# Mutating a minibinder against a TetR/AcrR family protein

The starting design was an 81-residue, four-helix minibinder lying across the helices of its target, a TetR/AcrR family transcriptional regulator C-terminal domain-containing protein from Ligilactobacillus salivarius. All structures and binding effects here came from computation, not experiment.

Target sequence: MEADRKVIEQFEVRRLQTDEEKYLSTHDEFYKLAVFINENSDMVRTLFSRNATIDFYRDFMDLLKEEMTIRNSFHKITYGTMIPTRYAEGIFAGEIISTIRIWVSNHNKESMESIDEFLDILGKIQIISPYHLFRPIKE

Starting binder: MTEEEELEIIKKTMRAMVRALRTLKRIKKQHPELGEHLANILIIQFLFDIIDEIEREHPSDDPEYQRLMKEIWKLIFEIYA

Backbone model:
């Protein structure tokens, strides 16, 4: 099918991208998602209050956990944590979900953080987490 | 680590991919525009890198591995159909 061909072409493009190209592409897609959330905040807030959307986010965080396992097992990247891993994973997932919920809870768009401010907050949470829950440790 | 332990890690990752893709398909059916944005992030920006590594670095003739890889691509095609 034409749609299947386009998906395969996107896969091939992704495989050939440099790390910088991948970073910029990912940033652009998160920016587009933030624009969508900003324009549809009432709908997104309702969805994040329902278990079905939270199930998708939980599934995504499970994938991040499995990717971390691949990095550790096959690439010798060890993640050091100050607390048992299951707690660190739960806190990491919870902080991202909570940040999105806080941002979309504003009914008054005039007081809502801009898209750039929101993306900056997400970046800082990953960098400035008070527990430093995950960091790669190369052997 | 044994080859059996490595394969189990790969299959566990693939099972998690299938679960996330099934949930995404359901979301896209109910909320097509949100689902499209989530698909672009999950599939293109995240899963494609994992799929590429699995296919290149960890190929296997294991029947479950083969079935999971087929299911993963089937779901991706259905999501973007």
């Amino acid at each position: 099918m034409e749609a299947d061909r386009k998906v395969i072409e996107q896969f091939e493009v992704r495989r050939l991208q440099t790390d910088e190209e991948k970073y910029l592409s990912t940033h652009d897609e998160f920016y587009k998602l933030a624009v969508f959330i900003n324009e549809n905040s009432d709908m997104v807030r309702t969805l994040f209050s329902r278990n079905a959307t939270i199930d998708f986010y939980r599934d995504f965080m499970d994938l991040l956990k499995e990717e971390m396992t691949i990095r550790n097992s096959f690439h010798k990247i060890t993640y050091g944590t100050m607390i048992p891993t299951r707690y660190a994973e739960g806190i990491f997932a919870g902080e991202i979900i909570s940040t999105i919920r806080i941002w979309v809870s504003n009914h008054n768009k005039e007081s809502m953080e801009s898209i750039d401010e929101f993306l900056d907050i997400l970046g800082k949470i990953q960098i400035i987490s008070p527990y430093h829950l995950f960091r790669p440790i190369k052997e | 680590m044994t080859e059996e332990e490595e394969l189990e890690i790969i299959k566990k990752t693939m099972r998690a991919m299938v679960r996330a893709l099934r949930t995404l398909k359901r979301i896209k059916k109910q909320h097509p525009e949100l689902g499209e944005h989530l698909a672009n992030i999950l599939i293109i920006q995240f899963l494609f890198d994992i799929i590429d590594e699995i296919e290149r670095e960890h190929p296997s003739d294991d029947p479950e591995y083969q079935r999971l890889m087929k299911e993963i691509w089937k779901l991706i095609f259905e999501i973007y159909a």

Binder helix 1 ran along the target from F56 to F74, and helix 2 covered target E29, L33 and F36. Helices 3 and 4 surrounded target F11, with binder D49 and D52 pairing with nearby basic residues. Each variant was made from the best design so far, called the parent.

## I9W/I41H/A81L

Binder I9 rested on target F74, I41 sat among target E29, F30 and L33, and A81 grazed target A3. Predicted affinity turned out far lower, and no reliable pose emerged. A polar histidine may have suited the largely greasy site of I41 poorly, though the mutations were not separated.

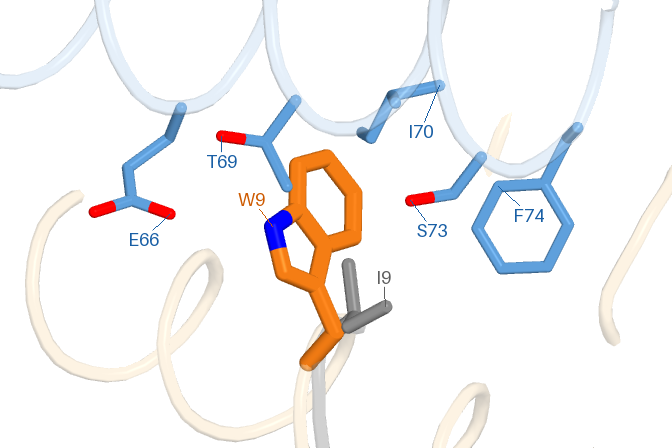
I9W overlaid on the parent's pose near target I70, S73 and F74, with the old side chain gray, the new one orange and target residues blue. These views use one predicted model apiece and draw its polar contacts as dashes; only those that persist from model to model count as bonds in the text.

## I27Y/I44E

Binder I27 touched target F56, while the backbone of I44 hydrogen-bonded to target R14. With these mutations, affinity was expected to rise, and the variant became the parent.

Y27 spread over target F56, D59 and F60. E44 kept the backbone bond but lay near the like-charged target E29. The pose also shifted: binder M1, E6 and I9 left target F74, while T13 reached it and hydrogen-bonded to target S73, and A16 met target T69. This reseating of helix 1 may have mattered as much as either side chain.

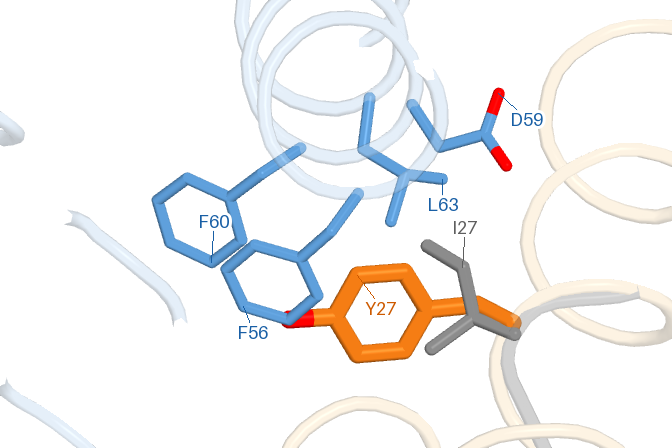
I27Y beside target F56, D59 and F60, with the old binder overlaid on the new pose.

## L34E/D49E/I50G

Binder L34 lay against target F36 and F56, D49 formed salt bridges with target R14 and K22, and I50 touched target F74. Together the mutations strongly disfavored predicted binding, leaving the pose uncertain. A charge between aromatic rings and a helix-weakening glycine were both plausible liabilities.

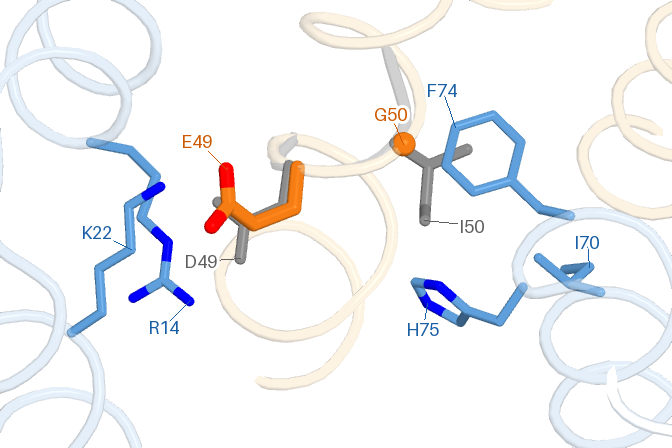
D49E and I50G overlaid on the parent's pose near target R14, K22 and F74.

## M1N/R19I

Binder M1 touched target K76, and R19 formed a salt bridge with target E66. The variant was predicted to associate far less readily than the parent and could not be placed reliably. Isoleucine cannot pair with a carboxylate, which may explain the drop.

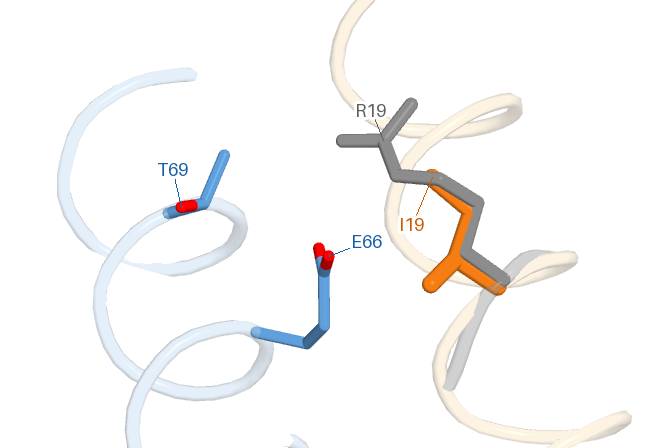
R19I overlaid on the parent's pose near target E66 and T69.

## Y27F/E33R/N40Y

Binder Y27 covered target F56, D59 and F60, E33 leaned on target F36, and N40 just brushed target E29. Computed affinity came out much lower, without a dependable pose. The variant removed a hydroxyl, reversed a charge and added bulk, and the contacts did not single out a cause.

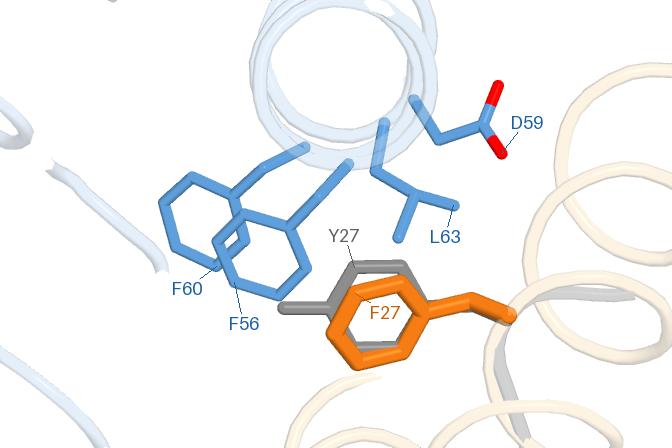
Y27F overlaid on the parent's pose near target F56, D59 and F60.

## F46K/D49E/E55W

Binder F46, in the loop after helix 2, nestled against target E67, I70 and R71. D49 bridged target R14 and K22, and E55 skimmed target F11. With these mutations, affinity was expected to fall steeply, and no convincing pose formed. Lysine may have been a poor partner for target I70 and R71, or the longer glutamate may have misaligned the salt bridges.

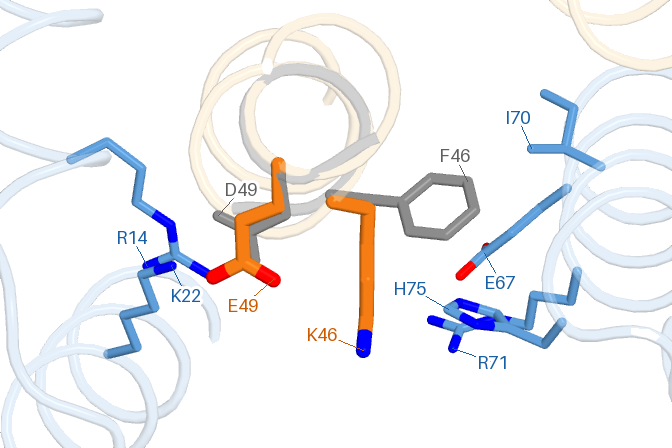
D49E and F46K overlaid on the parent's pose near target R14, K22, E67, I70 and R71.

## M1L/R19A/L34E

Binder M1 contacted target K76, R19 paired with target E66, and L34 sat against target F36 and F56. The combination heavily disfavored modelled binding, and the placement was unresolved. It again removed the arginine and put an acid against aromatic rings, either of which might have sufficed.

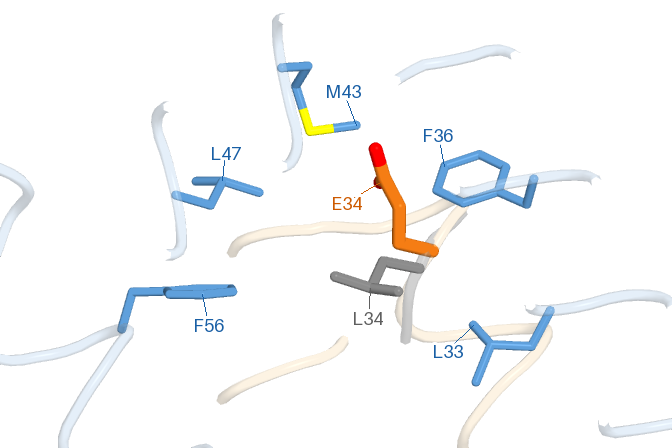
L34E overlaid on the parent's pose near target L33, F36 and F56.

## Q45Y/F48L

Binder Q45 hydrogen-bonded to target R14, S25 and T26, and F48 lay across target Q10, F11 and R14. The variant was predicted to associate much less readily than the parent.

Y45 touched the same region but kept only the backbone bond to R14. L48 reached only F11, while binder I51 lost target F11 and W73 lost target I8. The smaller leucine probably loosened this hydrophobic cluster, although tyrosine may have contributed.

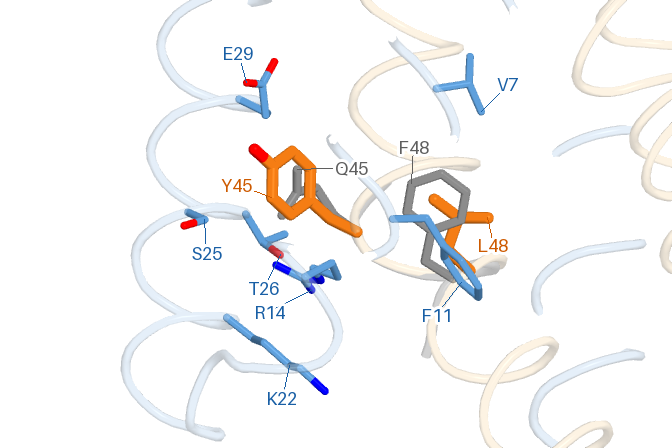
Q45Y and F48L near target F11, R14, S25 and T26.

## E33R/Y80F

Binder E33 rested against target F36, and Y80 against target V7. Predicted affinity proved far lower, with no trustworthy pose. Phenylalanine should still suit a valine neighbor, so suspicion fell on E33R, now seen in a second large drop. The contacts did not explain why.

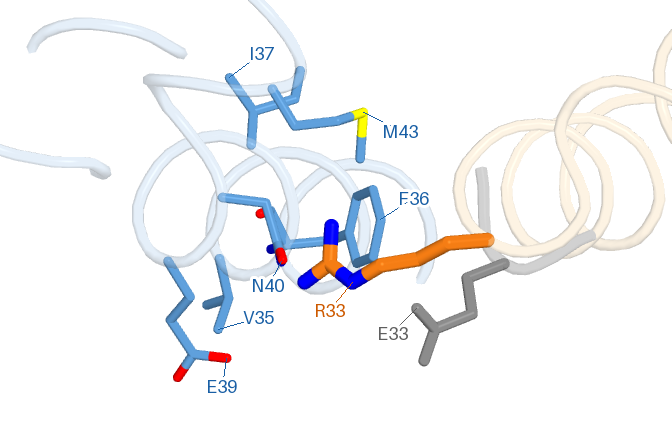
E33R overlaid on the parent's pose near target F36, E39 and N40.

## H37S/Q45R

Binder H37 lay over target K32, L33 and F36, and Q45 bonded to target R14, S25 and T26. With both replaced, affinity was expected to fall.

S37 made only glancing contact with L33. R45 gained a salt bridge to target E29 but brought its positive charge close to R14. The new bridge apparently could not offset that repulsion and the lost histidine packing.

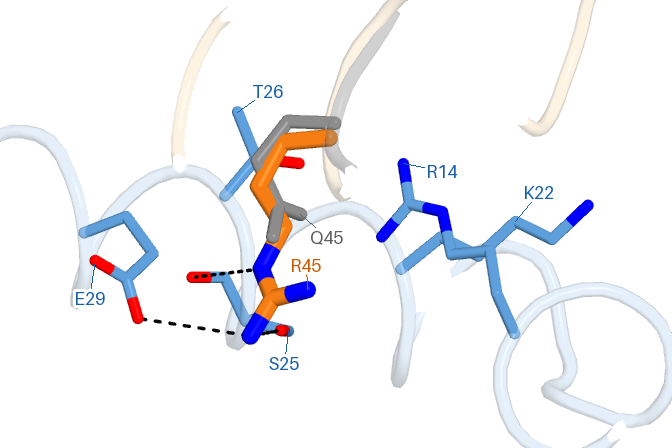
Q45R among target R14, S25, T26 and E29.

## H37V/I76Y

Binder H37 spanned target K32, L33 and F36, whereas I76 hardly reached target V7. These mutations strongly disfavored predicted binding and left no credible pose. Valine, like serine, may have been too short to replace the histidine ring, though the bulkier Y76 could also have interfered.

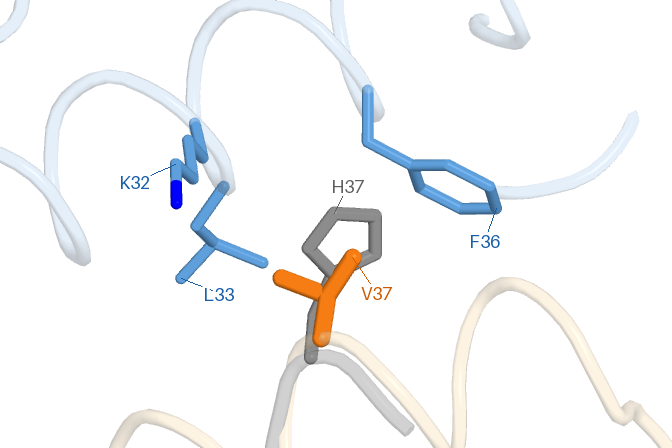
H37V near target K32, L33 and F36.

## T23I/Y27I/Q45G

Binder T23 touched target D59 and L63, Y27 covered target F56, D59 and F60, and Q45 bonded to target R14, S25 and T26. The variant was predicted to associate more readily and became the parent.

I23 extended its contact to target D62, while the restored I27 kept F56 and D59. G45 retained only the backbone bond to R14, and binder N40 gained a hydrogen bond to target E29. Better nonpolar packing at 23, or extra room at 45, may have helped. Neither the tyrosine nor the glutamine's hydrogen bonds were essential in this combination.

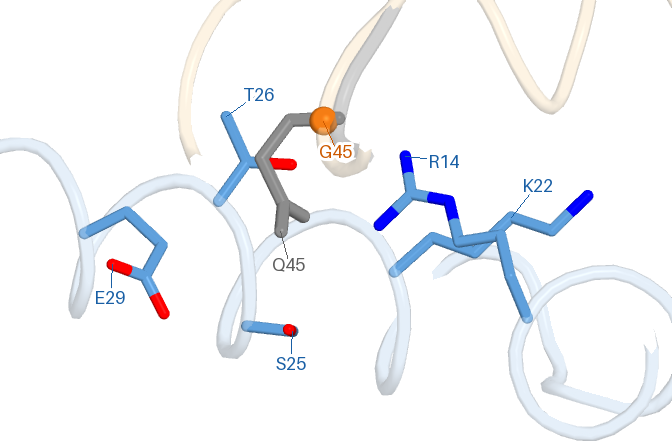
Q45G near target R14, S25, T26 and E29.

## K12Y/G45N/I50T

Binder K12 grazed target S73, G45 bonded to target R14 through its backbone, and I50 touched target F74. Computed affinity turned out essentially unchanged, so the parent was kept.

Y12 lay against target T69 and S73, N45 restored hydrogen bonds to target S25 and T26, and T50 still met F74. The added polar bonds may only have repaid the cost of displacing water.

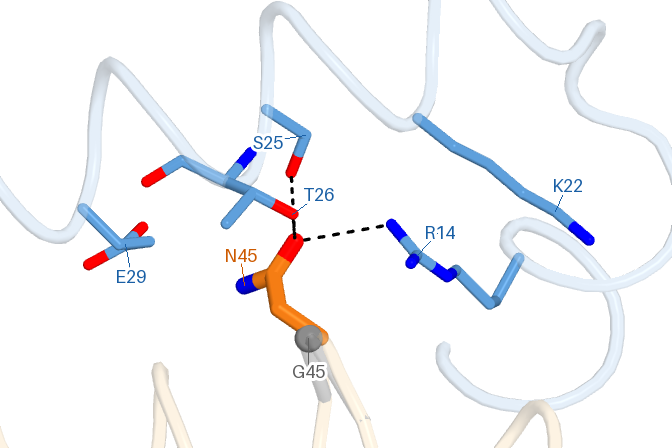
G45N near target R14, S25 and T26.

## E33T/F46M

Binder E33 contacted target F36, and F46 contacted target E67, I70 and R71. With these mutations, affinity was expected to hold roughly steady, and the parent stayed.

T33 kept F36, suggesting that an acid was not required there. M46 held E67 and I70 but lost R71, while binder L47 picked up target I70 and I27 lost target F56. Methionine seemed an adequate hydrophobic substitute for the ring.

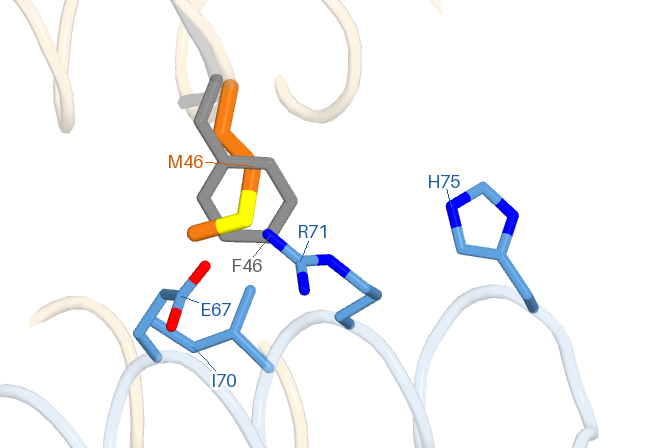
F46M near target E67, I70 and R71.

## R19I/L38N/E55D

Binder R19 paired with target E66, L38 rested on target F60, and E55 brushed target F11. The set sharply disfavored modelled binding, and no pose was well supported. Every variant lacking R19 had fared this way, though here a polar asparagine facing F60 was another likely cost.

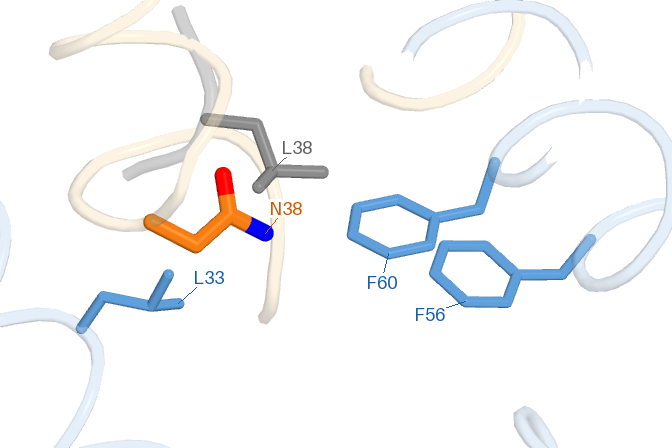
L38N overlaid on the parent's pose near target L33, F56 and F60.

## I23T/G45Q/F46W

Binder I23 touched target D59, D62 and L63, G45 made its backbone bond to target R14, and F46 lay against target E67, I70 and R71. The variant was predicted to associate less readily than the parent.

T23 hydrogen-bonded to D59, Q45 regained its polar network, and W46 settled against target F60, L63, L64 and E67. The pose moved back toward the starting arrangement, with binder T13 losing target S73 and F74, and A16 losing target T69. Losing that seating of helix 1 probably outweighed the new bonds.

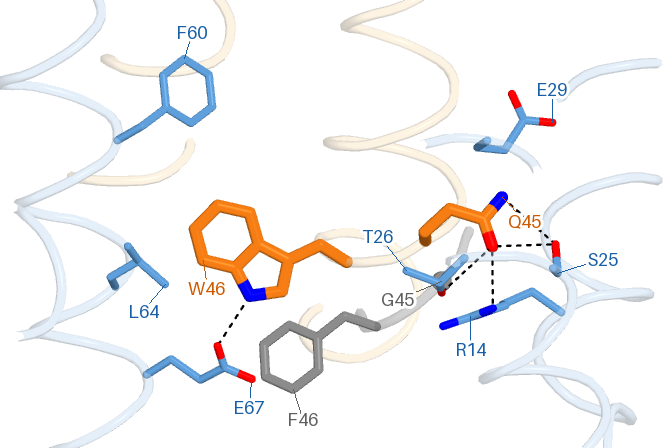
F46W and G45Q near target R14, S25, T26, F60, L64 and E67.

## What the target wants from a binder

The best design carried T23I/I44E/Q45G relative to the start. It was predicted to bind far better, with a confidently modelled interface.

Final binder: MTEEEELEIIKKTMRAMVRALRILKRIKKQHPELGEHLANILIEGFLFDIIDEIEREHPSDDPEYQRLMKEIWKLIFEIYA

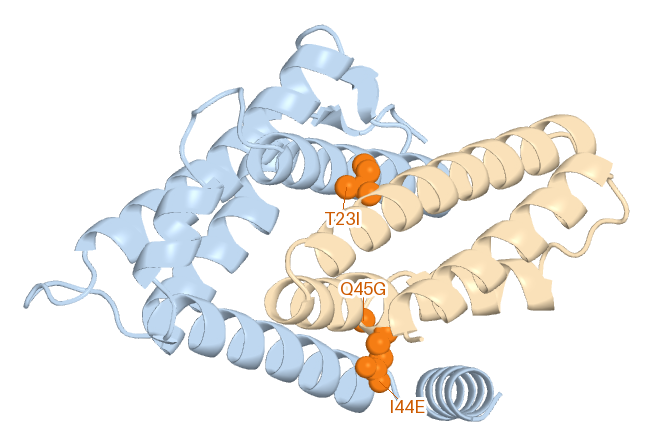
The final complex, with the target pale blue, the binder pale orange and side chains differing from the start as orange spheres.

The predictions favored hydrophobic cover for the target's aromatic residues: binder L34, L38 and I41 against target F30, F36, F56 and F60, and binder F48, I51 and W73 around target F11. They also favored retaining the H37 ring over target L33, phenylalanine or methionine at 46 against target I70, and a helix 1 with I23 on target L63 and T13 on target S73 and F74.

The favored designs kept complementary charges, with binder R19 facing target E66, D49 facing target R14 and K22, and D52 facing target R15. At binder position 45, the backbone bond to target R14 persisted, and glycine or asparagine served about equally.

The predictions argued against polar replacements at binder 34, 38 and 41, smaller residues at 37 and 48, arginine at 33, tyrosine or arginine at 45, and removing R19 or lengthening D49. Because every mutation came with others, these preferences remain inferences about individual positions.